Target, large ribosomal subunit protein uL23 from Methanothermobacter thermautotrophicus: MDPYAVIMKPHVTEKSMNLIDQNNELAFVVMRKSTKKDVRRAFEELFAVKVERVNTQVTPRGQKIAYIKLAKEHSAEDIAVKLGVF

Starting antibody Fv, with VH and VL each numbered sequentially: VH: QVQLVQSGAEVKKPGSSVKVSCKASGYPFGMANIEWVRQAPGQGLEWMGIIQLYIQSPDYNQRFKGRVTITADESTSTAYMELSSLRSEDTAVYYCARFLFPGPKQTILWGQGTLVTVSS VL: DIVMTQTPLSLSVTPGQPASISCRSSQSRVRRRMKTYKHWYLQKPGQSPQLLIYEVSKRASGVPDRFSGSGSGTDFTLKISRVEAEDVGVYYCMQLLGRRMTFGQGTKLEIK

This is the structural model for those sequences.
Amino acid sequence: MDPYAVIMKPHVTEKSMNLIDQNNELAFVVMRKSTKKDVRRAFEELFAVKVERVNTQVTPRGQKIAYIKLAKEHSAEDIAVKLGVF
Amino acid sequence: QVQLVQSGAEVKKPGSSVKVSCKASGYPFGMANIEWVRQAPGQGLEWMGIIQLYIQSPDYNQRFKGRVTITADESTSTAYMELSSLRSEDTAVYYCARFLFPGPKQTILWGQGTLVTVSS
Amino acid sequence: DIVMTQTPLSLSVTPGQPASISCRSSQSRVRRRMKTYKHWYLQKPGQSPQLLIYEVSKRASGVPDRFSGSGSGTDFTLKISRVEAEDVGVYYCMQLLGRRMTFGQGTKLEIK
Repeated sequence: MDPYAVIMKPHVTEKSMNLIDQNNELAFVVMRKSTKKDVRRAFEELFAVKVERVNTQVTPRGQKIAYIKLAKEHSAEDIAVKLGVF
Repeated sequence: QVQLVQSGAEVKKPGSSVKVSCKASGYPFGMANIEWVRQAPGQGLEWMGIIQLYIQSPDYNQRFKGRVTITADESTSTAYMELSSLRSEDTAVYYCARFLFPGPKQTILWGQGTLVTVSS
Repeated sequence: DIVMTQTPLSLSVTPGQPASISCRSSQSRVRRRMKTYKHWYLQKPGQSPQLLIYEVSKRASGVPDRFSGSGSGTDFTLKISRVEAEDVGVYYCMQLLGRRMTFGQGTKLEIK
């Protein structure tokens, strides 16, 4: 499965910005049919990091949002800066 | 193959506007920002602004205050920079650029440049 | 406004000799989430700028090891251990602060 087909774009909200600081966690829009395992695998491959946990939800508009917590040795803030989120 | 391809050179009169396009390919359009930089003849590089593609939110160099508009069209993978109220000192080569992250190579990719000449 | 100051603005170097270009940023304070990234570019005549050194000291793909970068805080330096004819062009330092790029004035390198 193409990692870029799974991990589509950053999901930037007040909640997701707080999760970067408070939980070493990033939010992304992901492919609707993807599983938590698909998301973990794709994200680890793209960003060369270890993922501790993935939670997903579907918004009222039908987008699937993945909340991706990184292992302690990796920084969600550094990734967010490189993506130009800040 | 990752590319940024810009629209062709333009000749404009003072007081008019120009809109330069930048088509991205070979990399997911929404995963990186696109920046605009210009270079007047014999001069250095000057940052004009950026658009964050995932929220379509532009940010501008205040030196251009109100004259520059940066937009993007995800369906065509194309970003645009429009500069209004052109003056002769706006004659320059205009570049788009983007940081390629994430991916196997972390680098900044530049378009080929678009010469805009402002003359009467 | 952030100002990037390069010195010298012009270099004339005998082939095989070393060259050094310094860059100083007027911005010394970094707020949380306002991490700076410092880069060096070479612009050969008629070409787009090309990345030489990123994040102070890391060589871009395909850049010879005669190019090196160093620095800390607001000061950083590009060194060429042995200048060659293909090194001719204008060298720019650049600071990325948040999303904003700021460029130095450029240093023109010529061969004697």

Every structure, gain, loss and neutral effect described here is computed rather than measured.

## Step 1: VH Q106E and VL Y37D

VH Gln106 in CDR-H3 hydrogen-bonds to target Lys82, and VL Tyr37 in CDR-L1 rests against target Val81. With Q106E and Y37D, the design is a better predicted binder and becomes the incumbent, the best design so far and the base for further mutations.

VH Glu106 forms a salt bridge with target Lys82. VL Asp37 has no stable partner, and VL Arg32 and Arg33 lose their salt bridges to target Asp21. The new charge pair plausibly drives the gain, though neither mutation is tested alone.

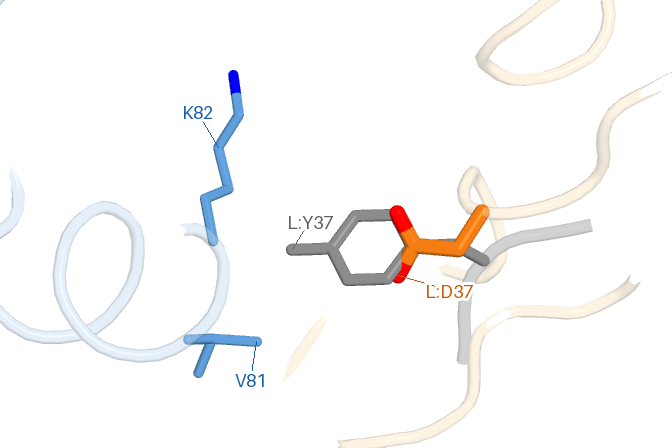
VL Y37D beside target Val81 and Lys82, with the old side chain gray, the new one orange and target residues blue. Dashes in these pictures mark polar contacts in a single prediction; a bond that most other predictions lack is treated as absent in the text.

## Step 2: VH Y54F and VL D37F

VH Tyr54 in CDR-H2 lies against target Lys9, Pro10, Val12 and Val85 and hydrogen-bonds to the Gly84 and Val85 backbone. VL Asp37 makes no lasting contact. Changing both to phenylalanine is predicted to be slightly deleterious, and the incumbent stays.

The pose shifts. VL Phe37 reaches target Val81 and Lys82, while VH Phe54, lacking a hydroxyl, gives up the backbone bonds. The added packing may not quite repay the rearrangement.

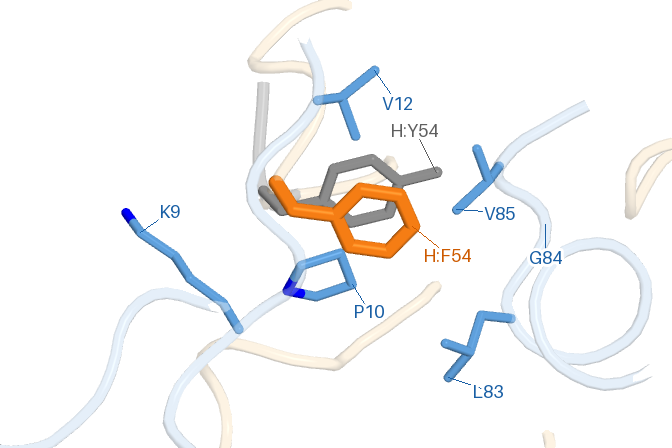
VH Y54F with target Lys9, Pro10, Val12 and Leu83 to Val85.

## Step 3: VH Y54F and P104F

Y54F again removes the hydrogen-bonding hydroxyl of VH Tyr54, while P104F replaces a CDR-H3 proline that grazes target Tyr4. The predicted effect is strongly negative.

No reliable pose emerges, so contacts cannot explain the result. Exchanging a rigid proline for a bulky ring may alter the shape of CDR-H3.

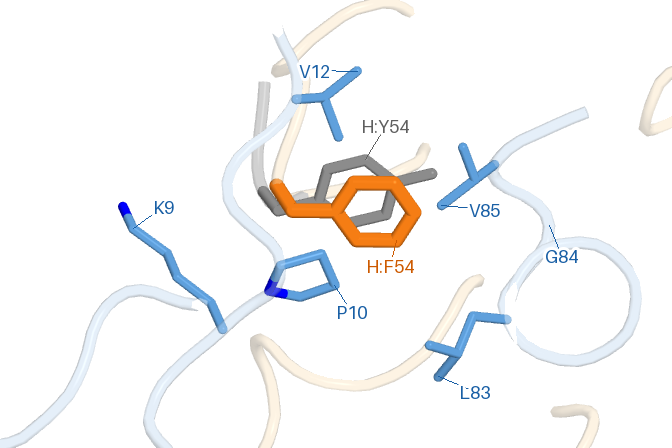
VH Y54F, shown with target Lys9, Pro10, Val12 and Leu83 to Val85.

## Step 4: VH G30L and P104F

VH Gly30 in CDR-H1, which brushes target Lys9 and Pro10, becomes leucine. VH Pro104, near target Tyr4, becomes phenylalanine. By the model, this design is far less likely to bind.

The pose is again uncertain. P104F is shared with step 3 and is the natural suspect, although it is not isolated.

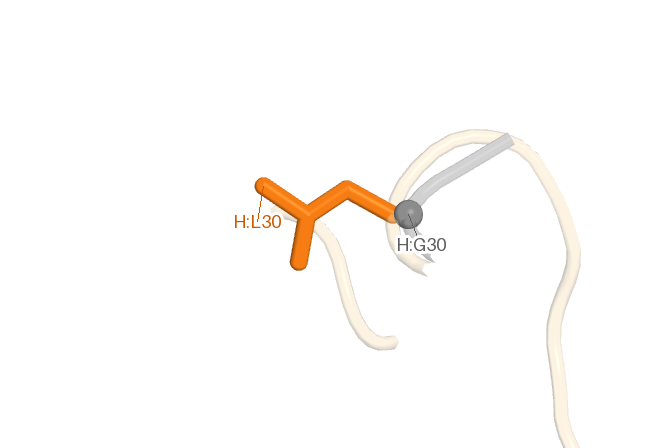
VH G30L, with the old binder overlaid on the new pose and no target residue close enough to draw.

## Step 5: VH N33P and VL R32S

VH Asn33 in CDR-H1 lightly touches target Leu83 and Gly84, and VL Arg32 in CDR-L1 forms a salt bridge with target Glu77. Together, N33P and R32S are predicted to be neutral and are not kept.

Both new residues make only marginal contact. A salt bridge appears between VH Glu74 and target Lys9, perhaps offsetting the one lost.

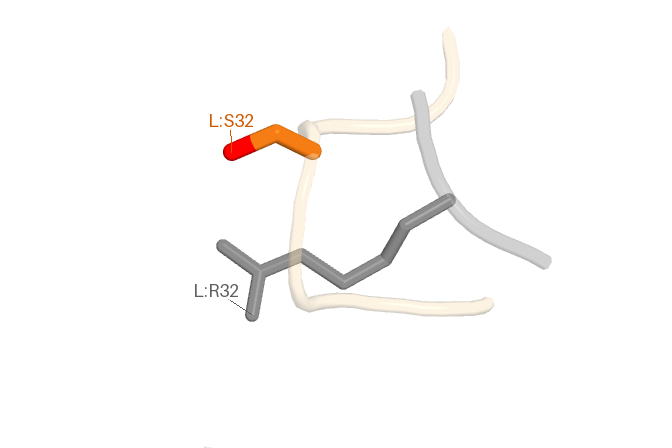
VL R32S, with the old binder overlaid on the new pose and no target residue within drawing range.

## Step 6: VH I55W

Tryptophan replaces VH Ile55, a CDR-H2 residue that just reaches target Val12. The result is a much poorer predicted binder.

VH Trp55 does pack against target Val12, but VH Tyr27, Met31 and Tyr54 lose their respective contacts with target Tyr4, Ile7 and Lys9. The large indole probably fits only by unsettling the surrounding interface.

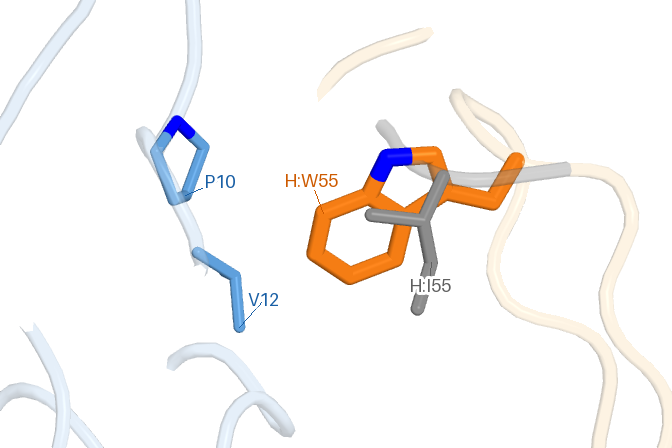
VH I55W beside target Pro10 and Val12.

## Step 7: VL D37I

VL Asp37, which has no steady partner on the target, becomes isoleucine. The predicted effect is slightly positive, and this design is the new incumbent.

VL Ile37 packs against target Val81, and VL Arg32 and Arg33 regain their salt bridges to target Asp21. A compact nonpolar side chain likely suits the valine better than a carboxylate does. Tyrosine and phenylalanine also reach it, but neither is compared directly with isoleucine.

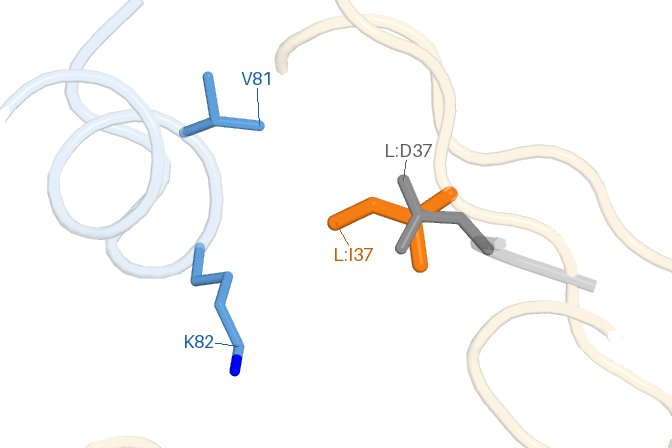
VL D37I beside target Val81 and Lys82.

## Step 8: VL R32S

VL Arg32 now pairs with both target Asp21 and Glu77. Shortening it to serine leaves predicted binding about the same, so the incumbent stands.

VL Ser32 only skims target Glu77. The salt bridges appear dispensable, possibly because charges at the edge of an interface interact nearly as well with water.

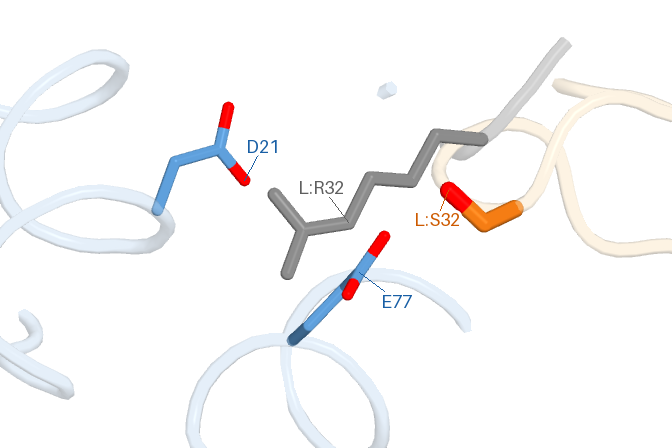
VL R32S with target Asp21 and Glu77.

## Step 9: VH P102K and E106S

In CDR-H3, VH Pro102 sits against target Leu46 and Phe47, and its backbone hydrogen-bonds to target Tyr4. VH Glu106 pairs with target Lys82. Substituting lysine and serine, respectively, is predicted to be deleterious.

The pose shifts, leaving VH Lys102 in faint contact with target Glu45 and Leu46, and VH Ser106 barely reaching that leucine. Losing the nonpolar packing, the salt bridge or both could account for the decline.

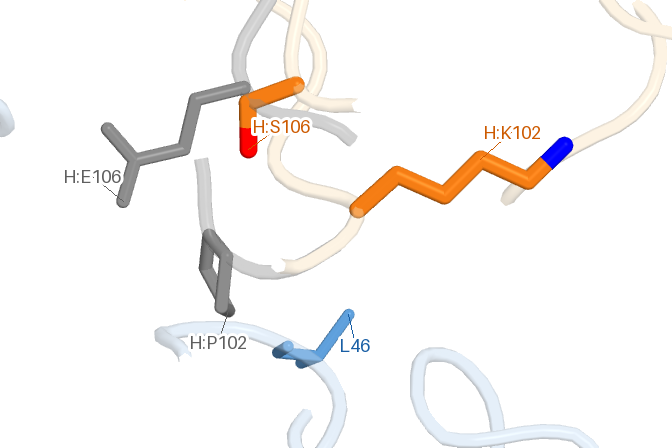
VH P102K and E106S near target Leu46, with the old binder overlaid on the new pose.

## Step 10: VH M31I and P102Q

VH Met31 in CDR-H1 contacts target Ile7 and Lys9, while VH Pro102 engages target Tyr4, Leu46 and Phe47. M31I with P102Q gives a far poorer predicted binder.

VH Ile31 adds contacts with target Met8 and Phe28. VH Gln102 hydrogen-bonds to target Tyr4 but leaves Leu46 and Phe47. A polar, flexible side chain may be a poor substitute for proline here, though M31I could also contribute.

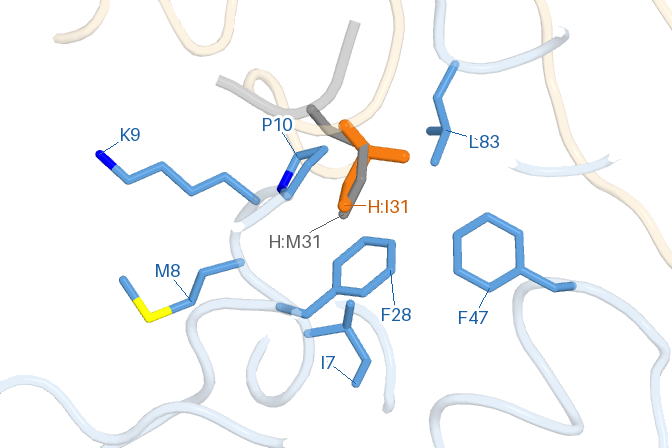
VH M31I among target Ile7 to Pro10, Phe28, Phe47 and Leu83.

## Step 11: VL R33H and K35N

In CDR-L1, VL Arg33 pairs with target Asp21 and leans on Phe86, while VL Lys35 pairs with target Asp78 and leans on Val81. The predicted effect of R33H with K35N is neutral, and neither is retained.

VL His33 packs against and hydrogen-bonds to target Glu77 and Asp78, whereas VL Asn35 makes no stable contact. This acidic surface seems to accept hydrogen bonds in place of salt bridges.

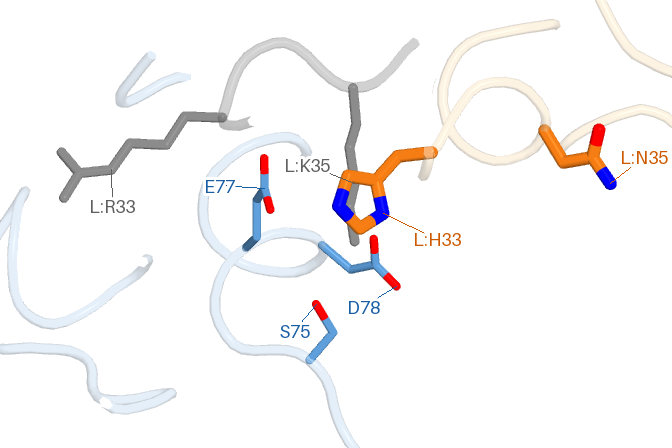
VL R33H and K35N near target Ser75, Glu77 and Asp78, with the old binder overlaid on the new pose.

## Step 12: VH P28N and G30I

VH Pro28 in CDR-H1 rests on target Tyr4, and VH Gly30 brushes target Lys9 and Pro10. With P28N and G30I, the design is much less likely to bind, by the model.

VH Asn28 still meets target Tyr4, and VH Ile30 hardly reaches target Met8 and Lys9. VH Tyr54 loses its packing with target Val12 and its bond to Gly84. Replacing both a proline and a glycine may distort the loop, but their effects cannot be separated.

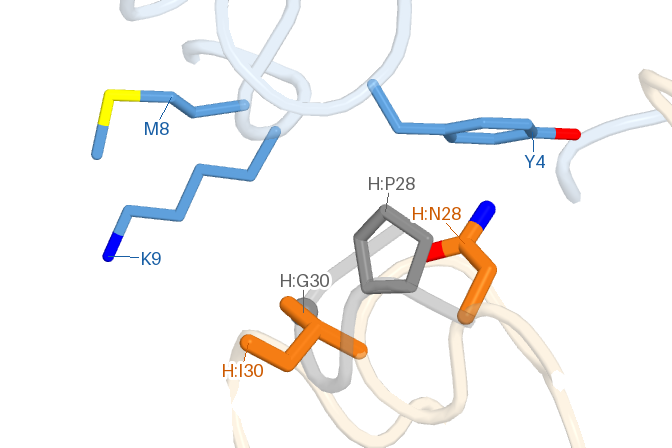
VH P28N and G30I with target Tyr4, Met8 and Lys9.

## Step 13: VH P102F

Phenylalanine replaces VH Pro102, which contacts target Tyr4, Leu46 and Phe47. This single mutation is predicted to be strongly deleterious.

VH Phe102 packs against target Phe47 and Leu83, but the Leu46 contact and the backbone bond to Tyr4 disappear. Hydrophobicity alone seems insufficient, and proline's compact ring and constrained backbone probably matter.

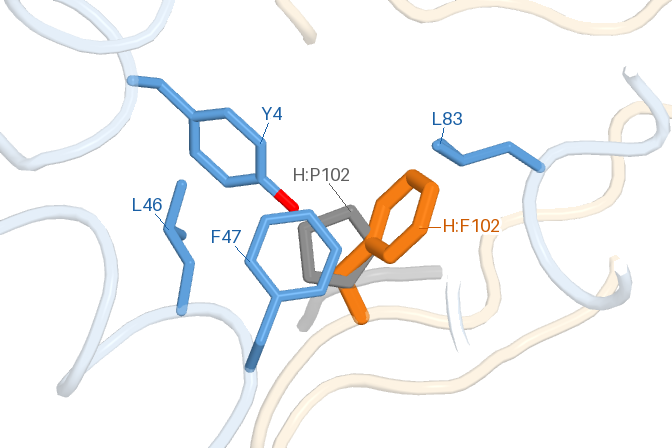
VH P102F among target Tyr4, Leu46, Phe47 and Leu83.

## Step 14: VH P102W

The same VH Pro102, beside target Tyr4, Leu46 and Phe47, becomes tryptophan. The predicted effect is large and negative.

VH Trp102 spreads over target Pro3, Tyr4, Glu45 and Leu46 and hydrogen-bonds to Tyr4, but misses Phe47. No replacement tried here packs against both target Leu46 and Phe47, which suggests that proline's fit matters more than breadth of contact.

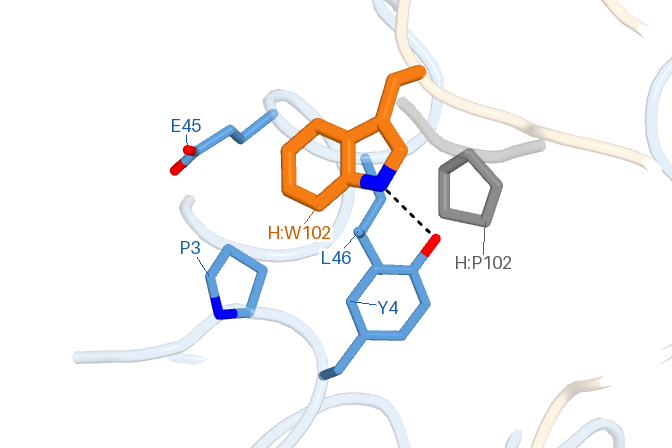
VH P102W with target Pro3, Tyr4, Glu45 and Leu46, the old binder overlaid on the new pose.

## Step 15: VH G30L and VL R32S

VH Gly30, at the fringe of target Lys9 and Pro10, becomes leucine. VL Arg32, paired with target Asp21 and Glu77, becomes serine. The combination is predicted to be beneficial and becomes the incumbent.

VH Leu30 packs against target Lys9, presumably along its aliphatic stem, while VL Ser32 has no lasting contact. Because R32S alone is neutral on the same background in step 8, the leucine likely supplies the gain. This also strengthens the case against VH P104F in step 4.

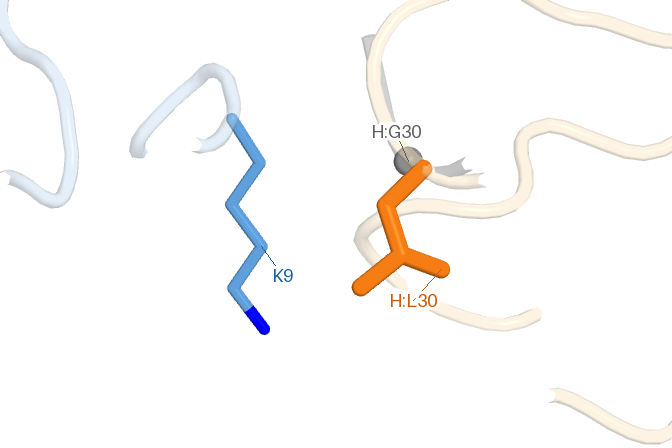
VH G30L beside target Lys9.

## Step 16: VL M34Y

VL Met34 in CDR-L1 makes only glancing contact with target Phe86. With tyrosine there, the design is more likely to bind, by the model, and takes over as incumbent.

VL Tyr34 packs against target Phe86 while the other contacts hold. The meeting of the two aromatic rings is the probable reason for the gain.

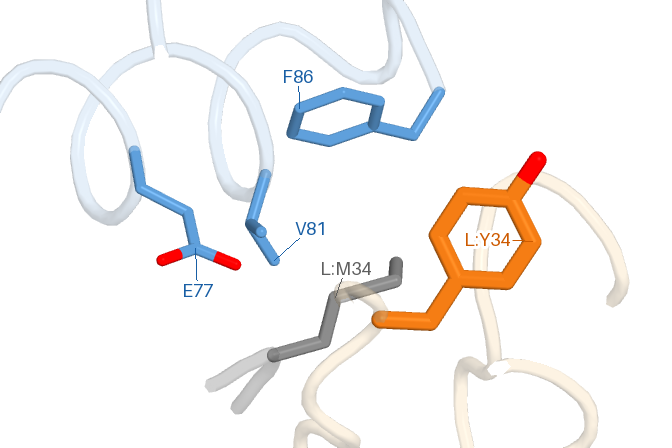
VL M34Y with target Glu77, Val81 and Phe86.

## Step 17: VL K35S

VL Lys35 by now only grazes target Asp78. Its mutation to serine is predicted to be neutral and is not carried forward.

VL Ser35 lightly touches target Asp78 and Val81, and VL Tyr34 gains contacts with target Asp21 and Glu77. As in step 11, the lysine's charge appears to contribute little.

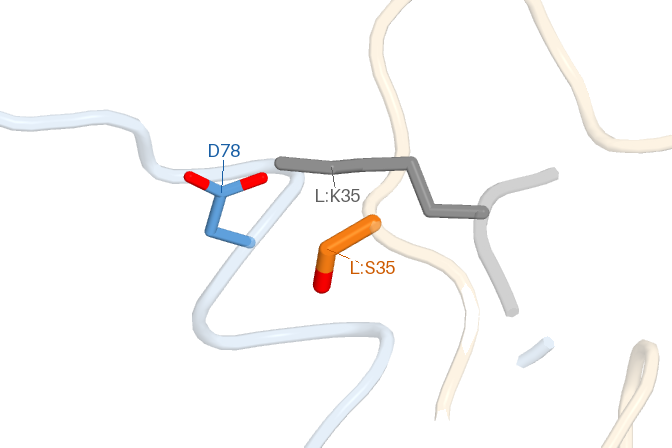
VL K35S near target Asp78, with the old binder overlaid on the new pose.

## Step 18: VH Y54F and VL R31Y

VH Tyr54 covers target Lys9, Pro10 and Val12 and hydrogen-bonds to the Gly84 backbone. VL Arg31 in CDR-L1 has no steady contact. Y54F with R31Y leaves predicted binding essentially unchanged, and the incumbent remains.

VH Phe54 loses the hydrogen bond but keeps the packing and adds target Val85, while VL Tyr31 finds no partner. The ring at VH 54 thus seems more important than the hydroxyl, making Y54F an unlikely sole cause of the large drop in step 3.

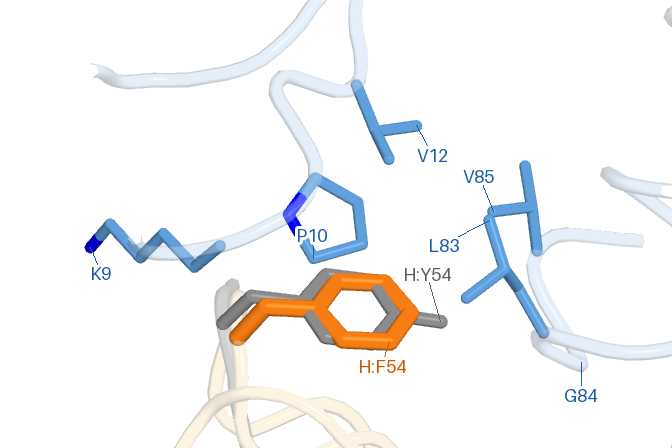
VH Y54F alongside target Lys9, Pro10, Val12 and Leu83 to Val85.

## Step 19: VH Q52L and P104F

VH Gln52 in CDR-H2 hydrogen-bonds to the backbone of target Gly84 and Val85, and VH Pro104 skims target Tyr4. Q52L with P104F yields a much poorer predicted binder.

VH Leu52 touches target Gly84, but its side chain cannot hydrogen-bond. VH Phe104 packs against target Tyr4 and Leu46, while VH Tyr27 loses its contact with that tyrosine. Either mutation could be responsible, though every design carrying P104F fares far worse than its incumbent.

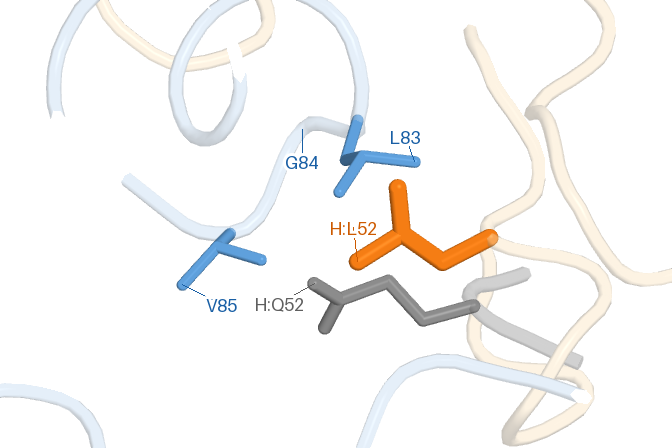
VH Q52L beside target Leu83, Gly84 and Val85.

## The final design

The incumbent from step 16 is the best overall. It carries VH G30L and Q106E with VL R32S, M34Y and Y37I, the last by way of aspartate. It is a far better predicted binder than the starting design, and its interface is modelled with confidence.

Final sequence: VH: QVQLVQSGAEVKKPGSSVKVSCKASGYPFLMANIEWVRQAPGQGLEWMGIIQLYIQSPDYNQRFKGRVTITADESTSTAYMELSSLRSEDTAVYYCARFLFPGPKETILWGQGTLVTVSS VL: DIVMTQTPLSLSVTPGQPASISCRSSQSRVRSRYKTIKHWYLQKPGQSPQLLIYEVSKRASGVPDRFSGSGSGTDFTLKISRVEAEDVGVYYCMQLLGRRMTFGQGTKLEIK

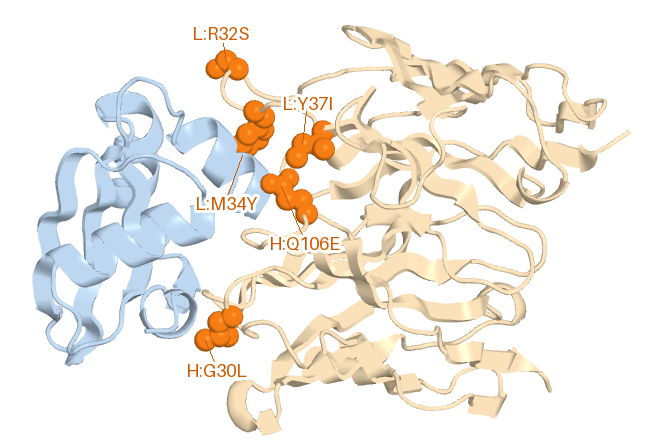
The final complex, with the target pale blue, the binder pale orange and side chains that differ from the start as orange spheres.

## What this target wants from a binder

The predictions favor a closely fitting nonpolar core. VH Pro102 sits against target Leu46 and Phe47, and the unvaried VH Phe101 contacts target Phe47, Ile79, Lys82 and Leu83. VH Tyr27 and Pro28 cover target Tyr4, while an aromatic ring at VH 54 covers target Lys9, Pro10 and Val12. The favored design also keeps amides at VH 33 and 52 to hydrogen-bond with the target backbone from Leu83 to Val85, and an acid at VH 106 opposite target Lys82.

Around this core, predicted gains come from added packing that leaves the rest largely intact: leucine at VH 30 for target Lys9, tyrosine at VL 34 for target Phe86 and, more modestly, isoleucine at VL 37 for target Val81. The positive charges at VL 32, 33 and 35 appear replaceable.

The predictions argue against replacing VH Pro102 or putting tryptophan at VH 55. On evidence from paired mutations only, they also disfavor phenylalanine at VH 104 and the combination of VH P28N with G30I. A larger side chain is best avoided when its new contacts come at the cost of the core's existing fit.